# Side-chain replacements in a nanobody against an anti-sigma factor antagonist

Target, an anti-sigma factor antagonist from Peptoniphilaceae: MFNLEIRDEGNRLRMIPTGEMDMYYTPQFKEQAVKAYTENKKDILIDGADLEYVDSTGLGGFMYLLNVVKEQGHEIAISNLDPNVKKLFTITKLDKIFTIEGDA

Starting nanobody (VHH): QVQLVESGGGMVQPGGSLRLSCAASGFTFSNYDMSWVRRAPGKGPEWVSYILILLGLTLYADSVKGRFTISRDNAKNTLYLQMNSLKPEDTALYYCARGVFSSKSKIYWGQGTQVTVSS

Predicted starting complex, target first:
């Protein structure tokens, strides 16, 4: 099961994925996130509080979105990641490309 | 249906080596991250290692770094765990698992293979 909620916070789009980002649902994330960004281009915060699972395919989905937004001069921050998902960002070096925030 | 069948466990002296195998079926093996999880007597599950399809990267628990090596053979649908320099604290039931272990999500795993390290 997967769902993506988008909230416009004025200075950023908050994207809130719920459920699993795997080979079955990552295409849905990519489609919905890019559509939302294209309609309202600004910096993105991915709020991972309800993200239950991420594998290699899900990481690829985040990278895909980042490439889209960087072409327009925007960036992506990610917050509230489960500790195991944070480790995946570190080992793949995605923590050098995304801003990994603590709760602010 | 997803099936994971572990083998290669047994009894070994401290300092010894074992190679665990996991035969996978019922899914496209090459499309999935894979992991090894162990459960010692009277304890909850502990992840040991996993191997990502992304860049072929591997991750290990601190307790096994430098001693264990995870690998896979996609042509044979088989996951491996080479265990060297075994210690009594490595005694556990070892499970092959599809996916990355997370306390928040379900994973598919097999019946396990017993590893016993004792004098």
């Amino acid at each position: 099961m997967f769902n993506l909620e988008i909230r416009d916070e004025g200075n950023r789009l908050r994207m809130i994925p719920t459920g699993e980002m795997d080979m079955y649902y990552t295409p849905q994330f990519k489609e919905q996130a890019v559509k939302a960004y294209t309609e309202n281009k600004k910096d993105i915060l991915i709020d991972g509080a309800d993200l239950e699972y991420v594998d290699s395919t899900g990481l690829g989905g985040f990278m895909y979105l980042l490439n889209v937004v960087k072409e327009q001069g925007h960036e992506i921050a990610i917050s509230n990641l489960d500790p195991n998902v944070k480790k995946l960002f570190t080992i793949t070096k995605l923590d050098k490309i995304f801003t990994i925030e603590g709760d602010a | 249906q997803v099936q994971l069948v572990e083998s290669g466990g047994g009894m070994v002296q401290p300092g010894g080596s074992l190679r665990l195998s996991c035969a996978a079926s019922g899914f496209t093996f090459s499309n999935y991250d894979m992991s090894w999880v162990r459960r010692a007597p009277g304890k909850g599950p502990e992840w040991v290692s996993y191997i990502l399809i992304l860049l072929g990267l591997t991750l290990y628990a601190d307790s096994v770094k430098g001693r264990f090596t995870i690998s896979r053979d996609n042509a044979k649908n088989t996951l491996y765990l080479q265990m060297n320099s075994l210690k009594p604290e490595d005694t556990a039931l070892y499970y092959c698992a599809r996916g990355v272990f997370s306390s928040k999500s379900k994973i598919y795993w097999g019946q396990g293979t017993q590893v016993t390290v004792s004098s």

The site combines helices and loops. Initially, the binder's CDR1 meets target M23 and S56, CDR2 covers target S56, L59, L88, I91 and T92, and CDR3 lies against target Y53. All structures and binding effects here come from computation rather than measurement.

Numbering is sequential along each chain, and residues belong to the binder unless labelled as the target's. Each mutant is built on and compared with the template, meaning the best design so far.

## I107T

The I107T change is predicted to help binding. Neither side chain at this CDR3 position holds a lasting target contact, but nearby S105 gains a hydrogen bond to target E20, so the benefit may be indirect. T107 joins the template.

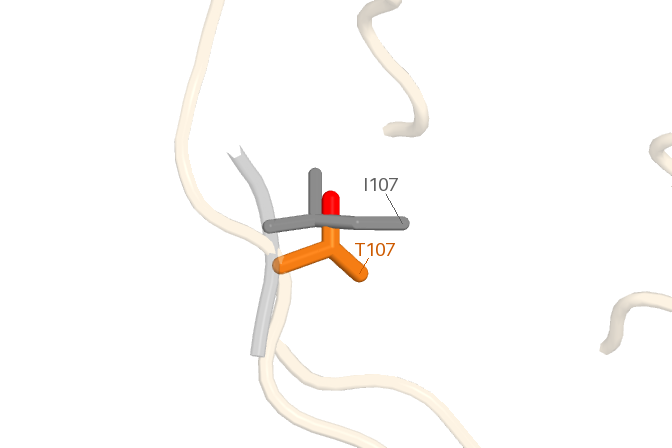
I107T, with no target residue near enough to draw; close-ups show old side chains in gray, new ones in orange and target residues in blue. The close-ups each come from a single predicted structure, whose polar contacts are dashed; some don't hold up in repeat predictions, and the text doesn't count them.

## L54A, S105G and K106G

L54A with S105G and K106G is a large predicted gain for binding. In CDR2, A54 keeps the backbone hydrogen bond to target S56 and trades contact with target L59 and T92 for target T57, while L55 settles against target S56 and L59. In CDR3, position 105 loses its bond to target E20, and both glycines only graze target E20 and Y53.

Smaller side chains may let the loops seat better, though no replacement can be credited alone. All three carry forward.

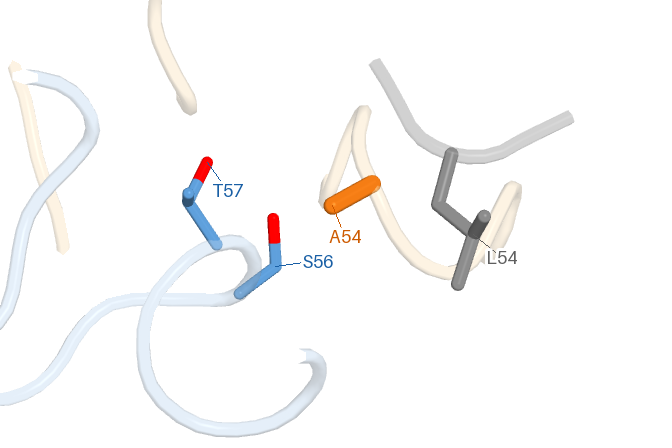
L54A beside target S56 and T57, with the old binder overlaid on the new pose.

## D33R, A54Q and K104H

Note that D33R, A54Q and K104H together are expected to weaken the complex greatly. No reliable pose emerges, so the new contacts are unknown. In the template, D33 in CDR1 and the A54 backbone hydrogen-bond to target S56, and K104 forms a salt bridge with target D82. Arginine might seem a good partner for nearby target D55, but added bulk could crowd this spot. The template stays.

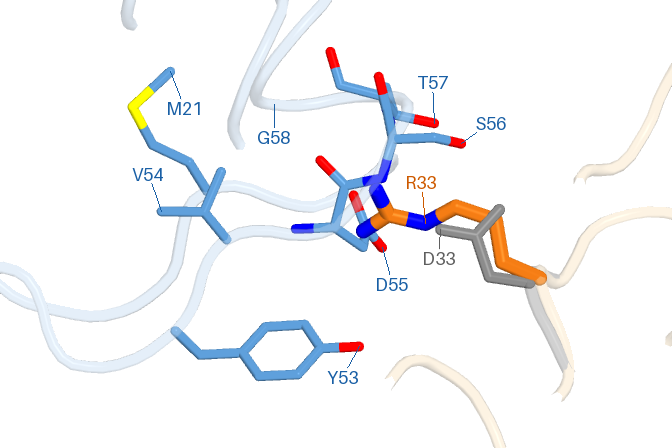
D33R overlaid on the earlier pose, near target Y53, D55, S56 and T57.

## A54E, G105S and G106K

Against the template, the predicted outcome for A54E, G105S and G106K is a large loss. E54 retains alanine's contacts, S105 has no stable partner, and K106 gains a salt bridge to target E20. However, L55 leaves target S56 and L59, and K104 loses its bridge. Glutamate may disturb the neighbouring CDR2 packing. None is kept.

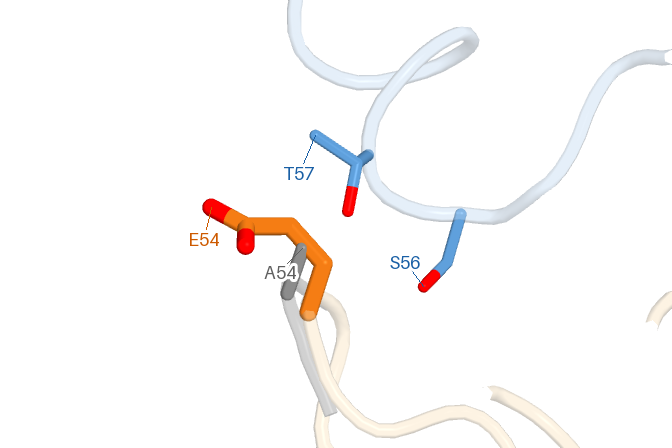
A54E with target S56 and T57.

## F101P, G106K and T107I

F101P, G106K and T107I in CDR3 produce much looser modelled binding. P101 swaps packing against target N84 for a backbone hydrogen bond, while K106 and I107 hardly engage. Despite new bonds from S103 and K104, V100 loses both its backbone bond and its packing with target Y53, suggesting an unfavourably reshaped loop. The template stands.

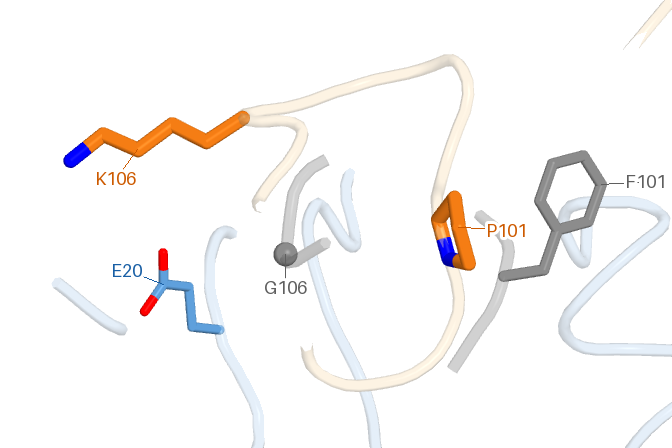
F101P and G106K with target E20, the old binder overlaid on the new pose.

## K104N

The K104N change is predicted to be about neutral for binding. Asparagine still rests against target E52 but gives up the packing and salt bridge with target D82. That charge pair apparently adds little, as is common where water competes for the charges. The template keeps K104.

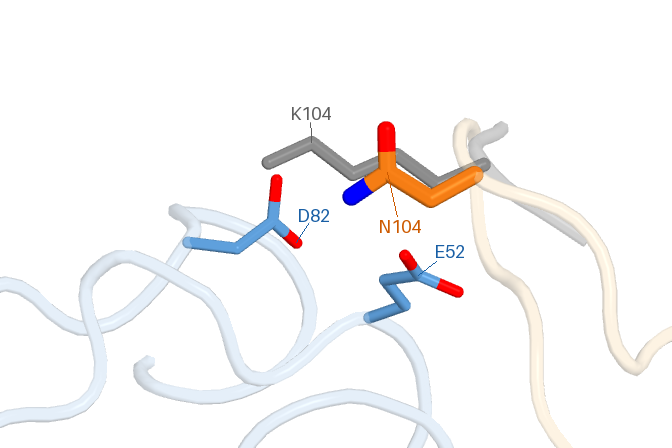
K104N with target E52 and D82.

## S102D

S102D is a large predicted loss for binding. The CDR3 serine sits against target Y53, whereas the mutant cannot be placed with confidence. Repulsion from acidic target residues such as E52 is plausible, but there are no contacts to confirm it. Aspartate is not adopted.

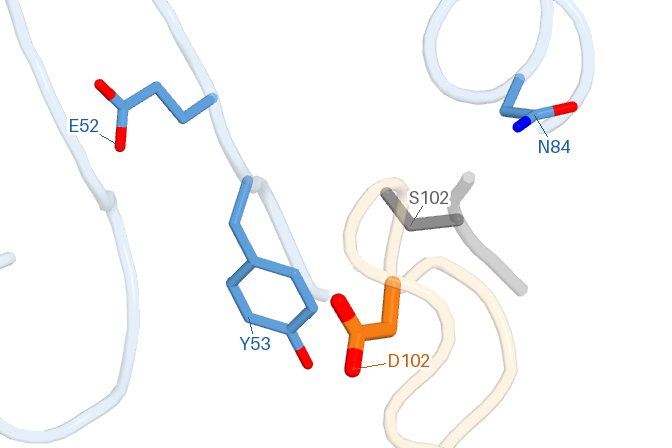
S102D with target E52, Y53 and N84.

## V100L

V100L is expected to weaken the complex. Leucine preserves this CDR3 position's backbone bond to target Y53 and its contact with target D55 and L88, but stops packing against the tyrosine. The I53 backbone bond to target S56 and the K104 bridge also disappear. The longer side chain probably fits less neatly, and the template is unchanged.

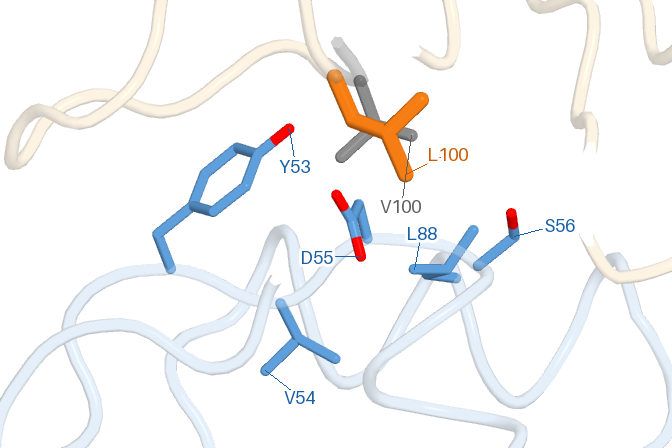
V100L among target Y53, V54, D55, S56 and L88.

## V100W

For V100W, the computed outcome relative to the template is a large loss. Tryptophan hydrogen-bonds to the backbone of target N84 and lies against target N84, K87, L88 and I91. The price includes its own backbone bond to target Y53 and that of I53 to target S56. The ring seems too big to preserve those anchors, so it is dropped.

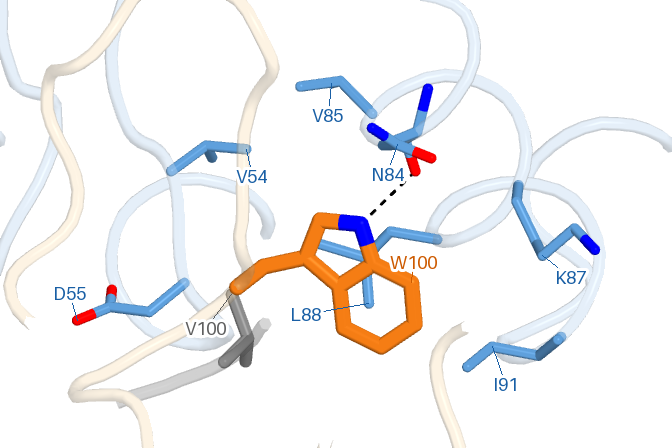
V100W with target residues including N84, K87, L88 and I91.

## N31K, I53P and G106K

N31K, I53P and G106K produce much looser predicted binding than the template. K31 still touches target M23, and K106 forms salt bridges with target E20 and E52. But the pose shifts, and positions 53 and 54 both lose their backbone bonds to target S56. Proline restricts the backbone and lacks an amide hydrogen, so it may distort CDR2. Nothing carries forward.

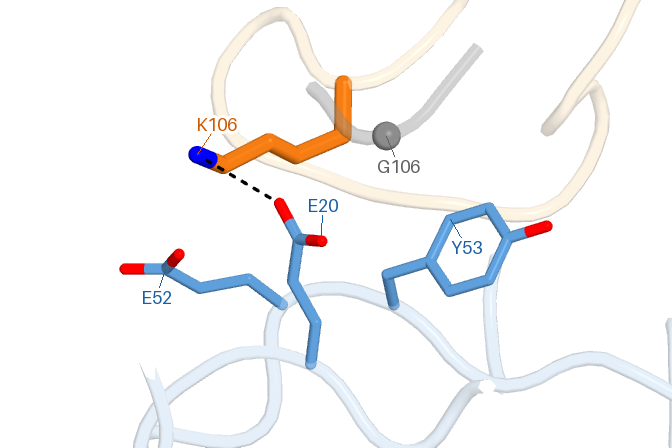
G106K with target E20, E52 and Y53.

## G106R

The G106R change hurts predicted binding. Glycine skims target E20 and Y53, while arginine only brushes the glutamate and forms no salt bridge. These contacts do not explain the loss, though the loop may need glycine's small size or backbone freedom. G106 stays.

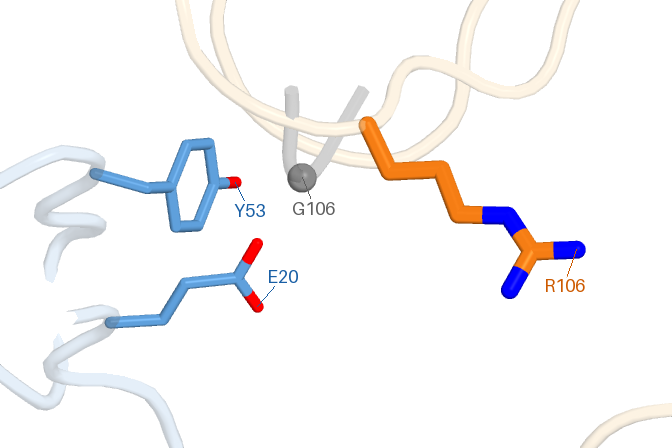
G106R with target E20 and Y53.

## Y32F, V100L and G106A

Together, Y32F, V100L and G106A are a large loss for modelled binding. Without its hydroxyl, F32 in CDR1 touches target Y24 instead of hydrogen-bonding to it, and it leaves target M23. L100 again loses packing with target Y53, and A106 has no lasting contact. V100L alone is less damaging, so the other replacements probably add to the cost. All are discarded.

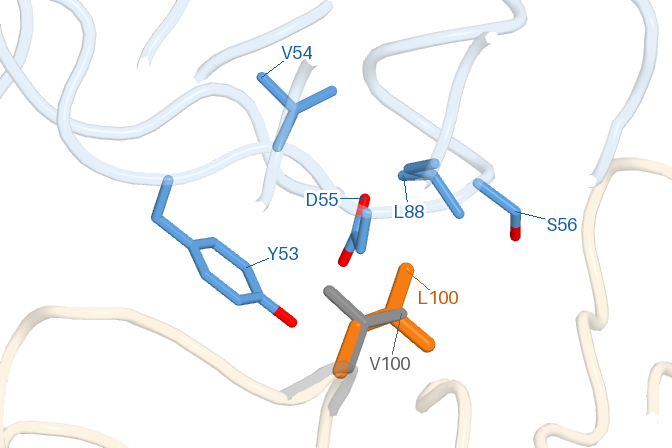
V100L in this combination, with target Y53, V54, D55, S56 and L88.

## N31D, L57E and G106K

Note that N31D, L57E and G106K are expected to weaken the complex sharply. D31 gains a hydrogen bond to target Y24 as Y32 loses its own. E57 abandons leucine's contact with target T92, and K106 only grazes target E20 and E52. Y50 and L55 lose hydrophobic contacts too, hinting that charge suits this face of CDR2 poorly. The template holds.

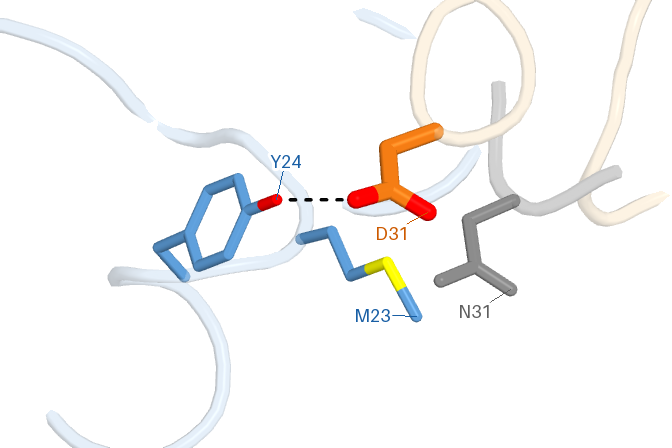
N31D with target M23 and Y24.

## I53N

With the template as the reference, the predicted outcome for I53N is a large loss. The backbone bond to target S56 gives way to a glancing contact, and packing is lost between L55 and target T92, V100 and target D55, and S102 and target Y53. Isoleucine's hydrophobic, branched side chain may brace the binding loops. It stays.

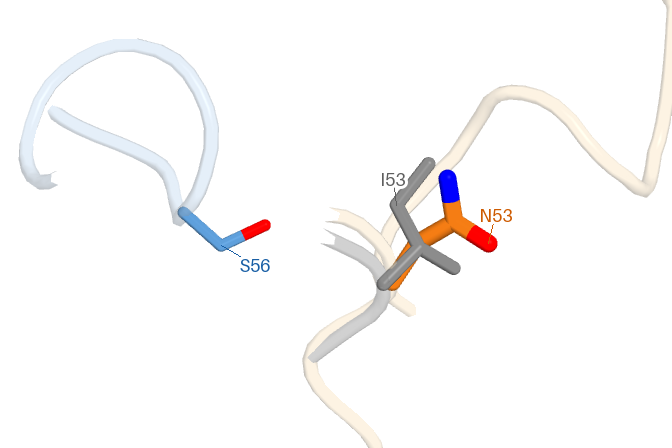
I53N beside target S56.

## A54I, G99L and G106K

A54I, G99L and G106K give much looser computed binding. L99 in CDR3 makes fuller contact with target Y53 than glycine does, and K106 finds no partner. The binder shifts, I54 loses the backbone bond to target S56, and L55 comes off target S56 and L59. This fits a shortage of room at position 54 without isolating it. None is retained.

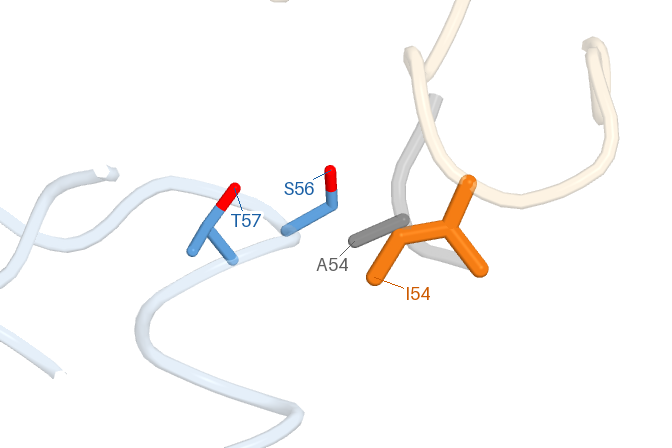
A54I with target S56 and T57.

## D33N, L55E and S103L

Combining D33N, L55E and S103L is predicted to hurt binding badly. There is no dependable pose to inspect. At stake are the D33 hydrogen bonds to target S56, the L55 packing against target S56, L59 and T92, and the S103 bond to target N84. Burying glutamate beside a leucine could be costly, but the cause is unresolved. The template remains.

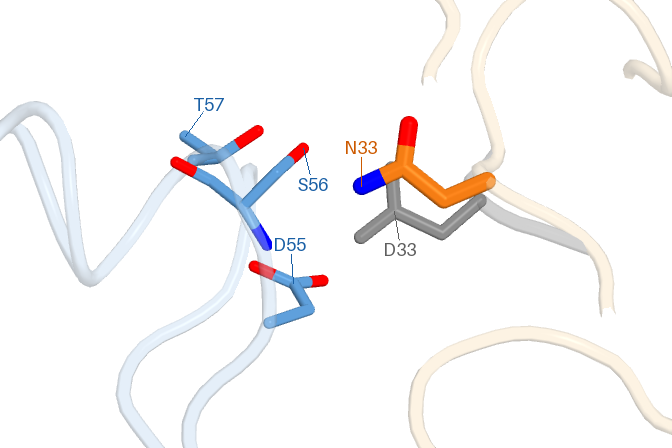
D33N overlaid on the earlier pose, with target D55, S56 and T57.

## V100T

V100T is a predicted gain for binding. Threonine has nearly valine's shape and keeps the backbone bond to target Y53 and the packing with target D55 and L88, though not with the tyrosine. It adds a hydrogen bond to the backbone of target V54, while S102 gains one to the backbone of target E52. The hydroxyl likely satisfies the target's main chain without adding bulk. T100 enters the template.

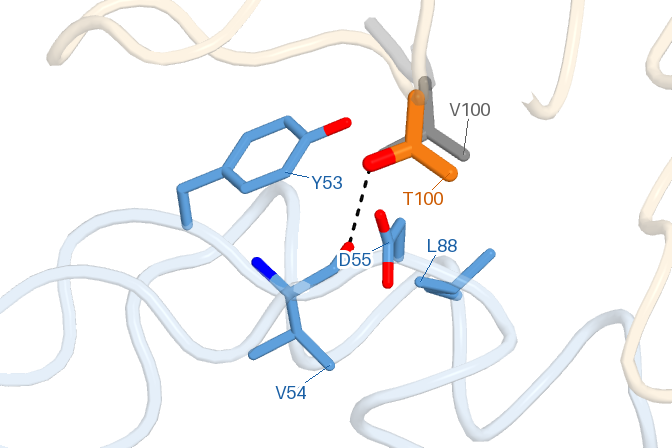
V100T with target Y53, V54, D55 and L88.

## N31I, T58I and S102M

N31I, T58I and S102M are expected to strengthen the complex. I31 turns a marginal contact with target M23 into hydrophobic packing, while position 58 in CDR2 remains without a stable partner. M102 gives up serine's bond to target E52 but spans target Y53, N84 and V85. S103 and K104 gain hydrogen bonds as the K104 salt bridge goes.

Better nonpolar coverage is a reasonable explanation, although the contributions cannot be separated. All three join the template.

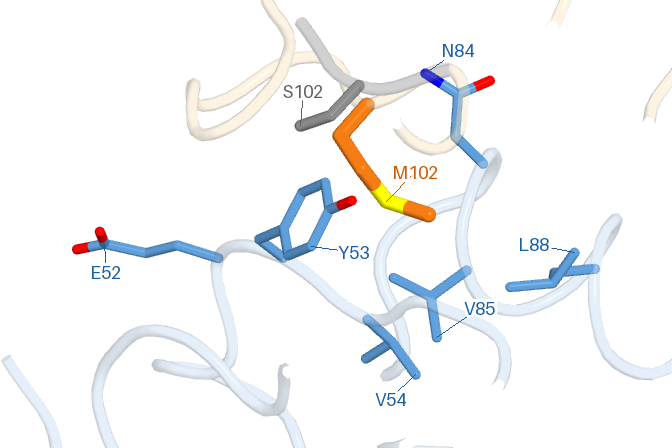
S102M with target residues including E52, Y53, N84 and V85.

## L55Y, S103N and G106M

Compared with the template, the modelled outcome for L55Y, S103N and G106M is a large loss. The mutant has no trustworthy pose. Tyrosine may be too bulky where L55 fits against target S56, L59 and T92, while the other replacements put the S103 bond to target D82 and the flexibility of G106 at risk. None is kept.

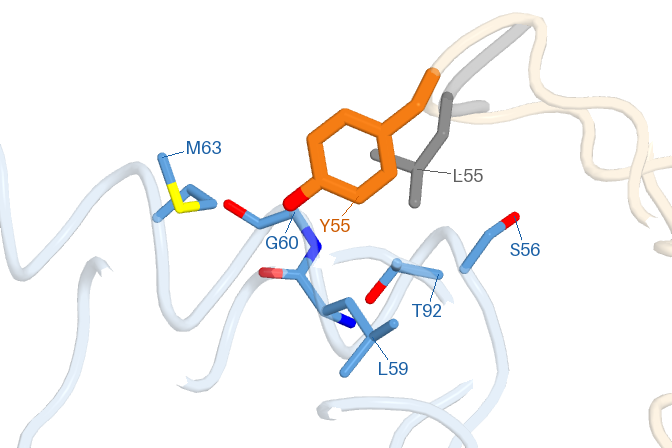
L55Y with target S56, L59, G60, M63 and T92.

## The resulting design

The best design carries N31I, L54A, T58I, V100T, S102M, S105G, K106G and I107T. It is predicted to bind far better than the starting nanobody, with a confidently modelled interface.

Final sequence: QVQLVESGGGMVQPGGSLRLSCAASGFTFSIYDMSWVRRAPGKGPEWVSYILIALGLILYADSVKGRFTISRDNAKNTLYLQMNSLKPEDTALYYCARGTFMSKGGTYWGQGTQVTVSS

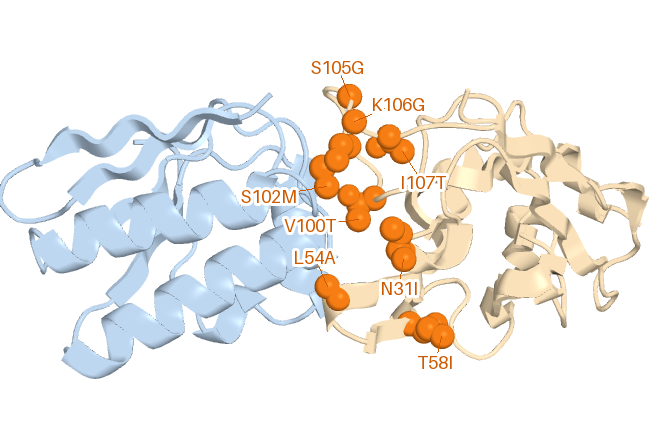
The final complex, with the target in pale blue, the binder in pale orange and side chains that differ from the start as orange spheres.

## What this target wants from a binder

The predictions favor two hydrogen-bonded anchors. At the first, D33 and the backbones of I53 and A54 hold target S56. Keep isoleucine at 53 and preferably a small residue at 54, although the evidence for 54 comes only from combined replacements. At the second, T100 bonds to target Y53 and V54. Here a compact, branched side chain with a hydroxyl does best, and leucine and tryptophan do progressively worse than valine.

Around the anchors, the favored design is mostly hydrophobic. I31 and Y32 cover target M23, while framework W47 and the CDR2 residues Y50, L55, L57 and L59 cover target L59, K87, L88, I91 and T92. F101 and M102 together meet target Y53, N84 and V85. Further along CDR3, the predictions lean toward glycine at 106 and threonine at 107, despite little direct contact.

They argue against aspartate at 102 and, less directly, against proline in the contact loops or acidic replacements for L55 and L57. Salt bridges at the rim appear to be a low priority: removing the one to target D82 barely changes predicted binding, and adding them to target E20 or E52 does not rescue mutants that lose contacts around target S56.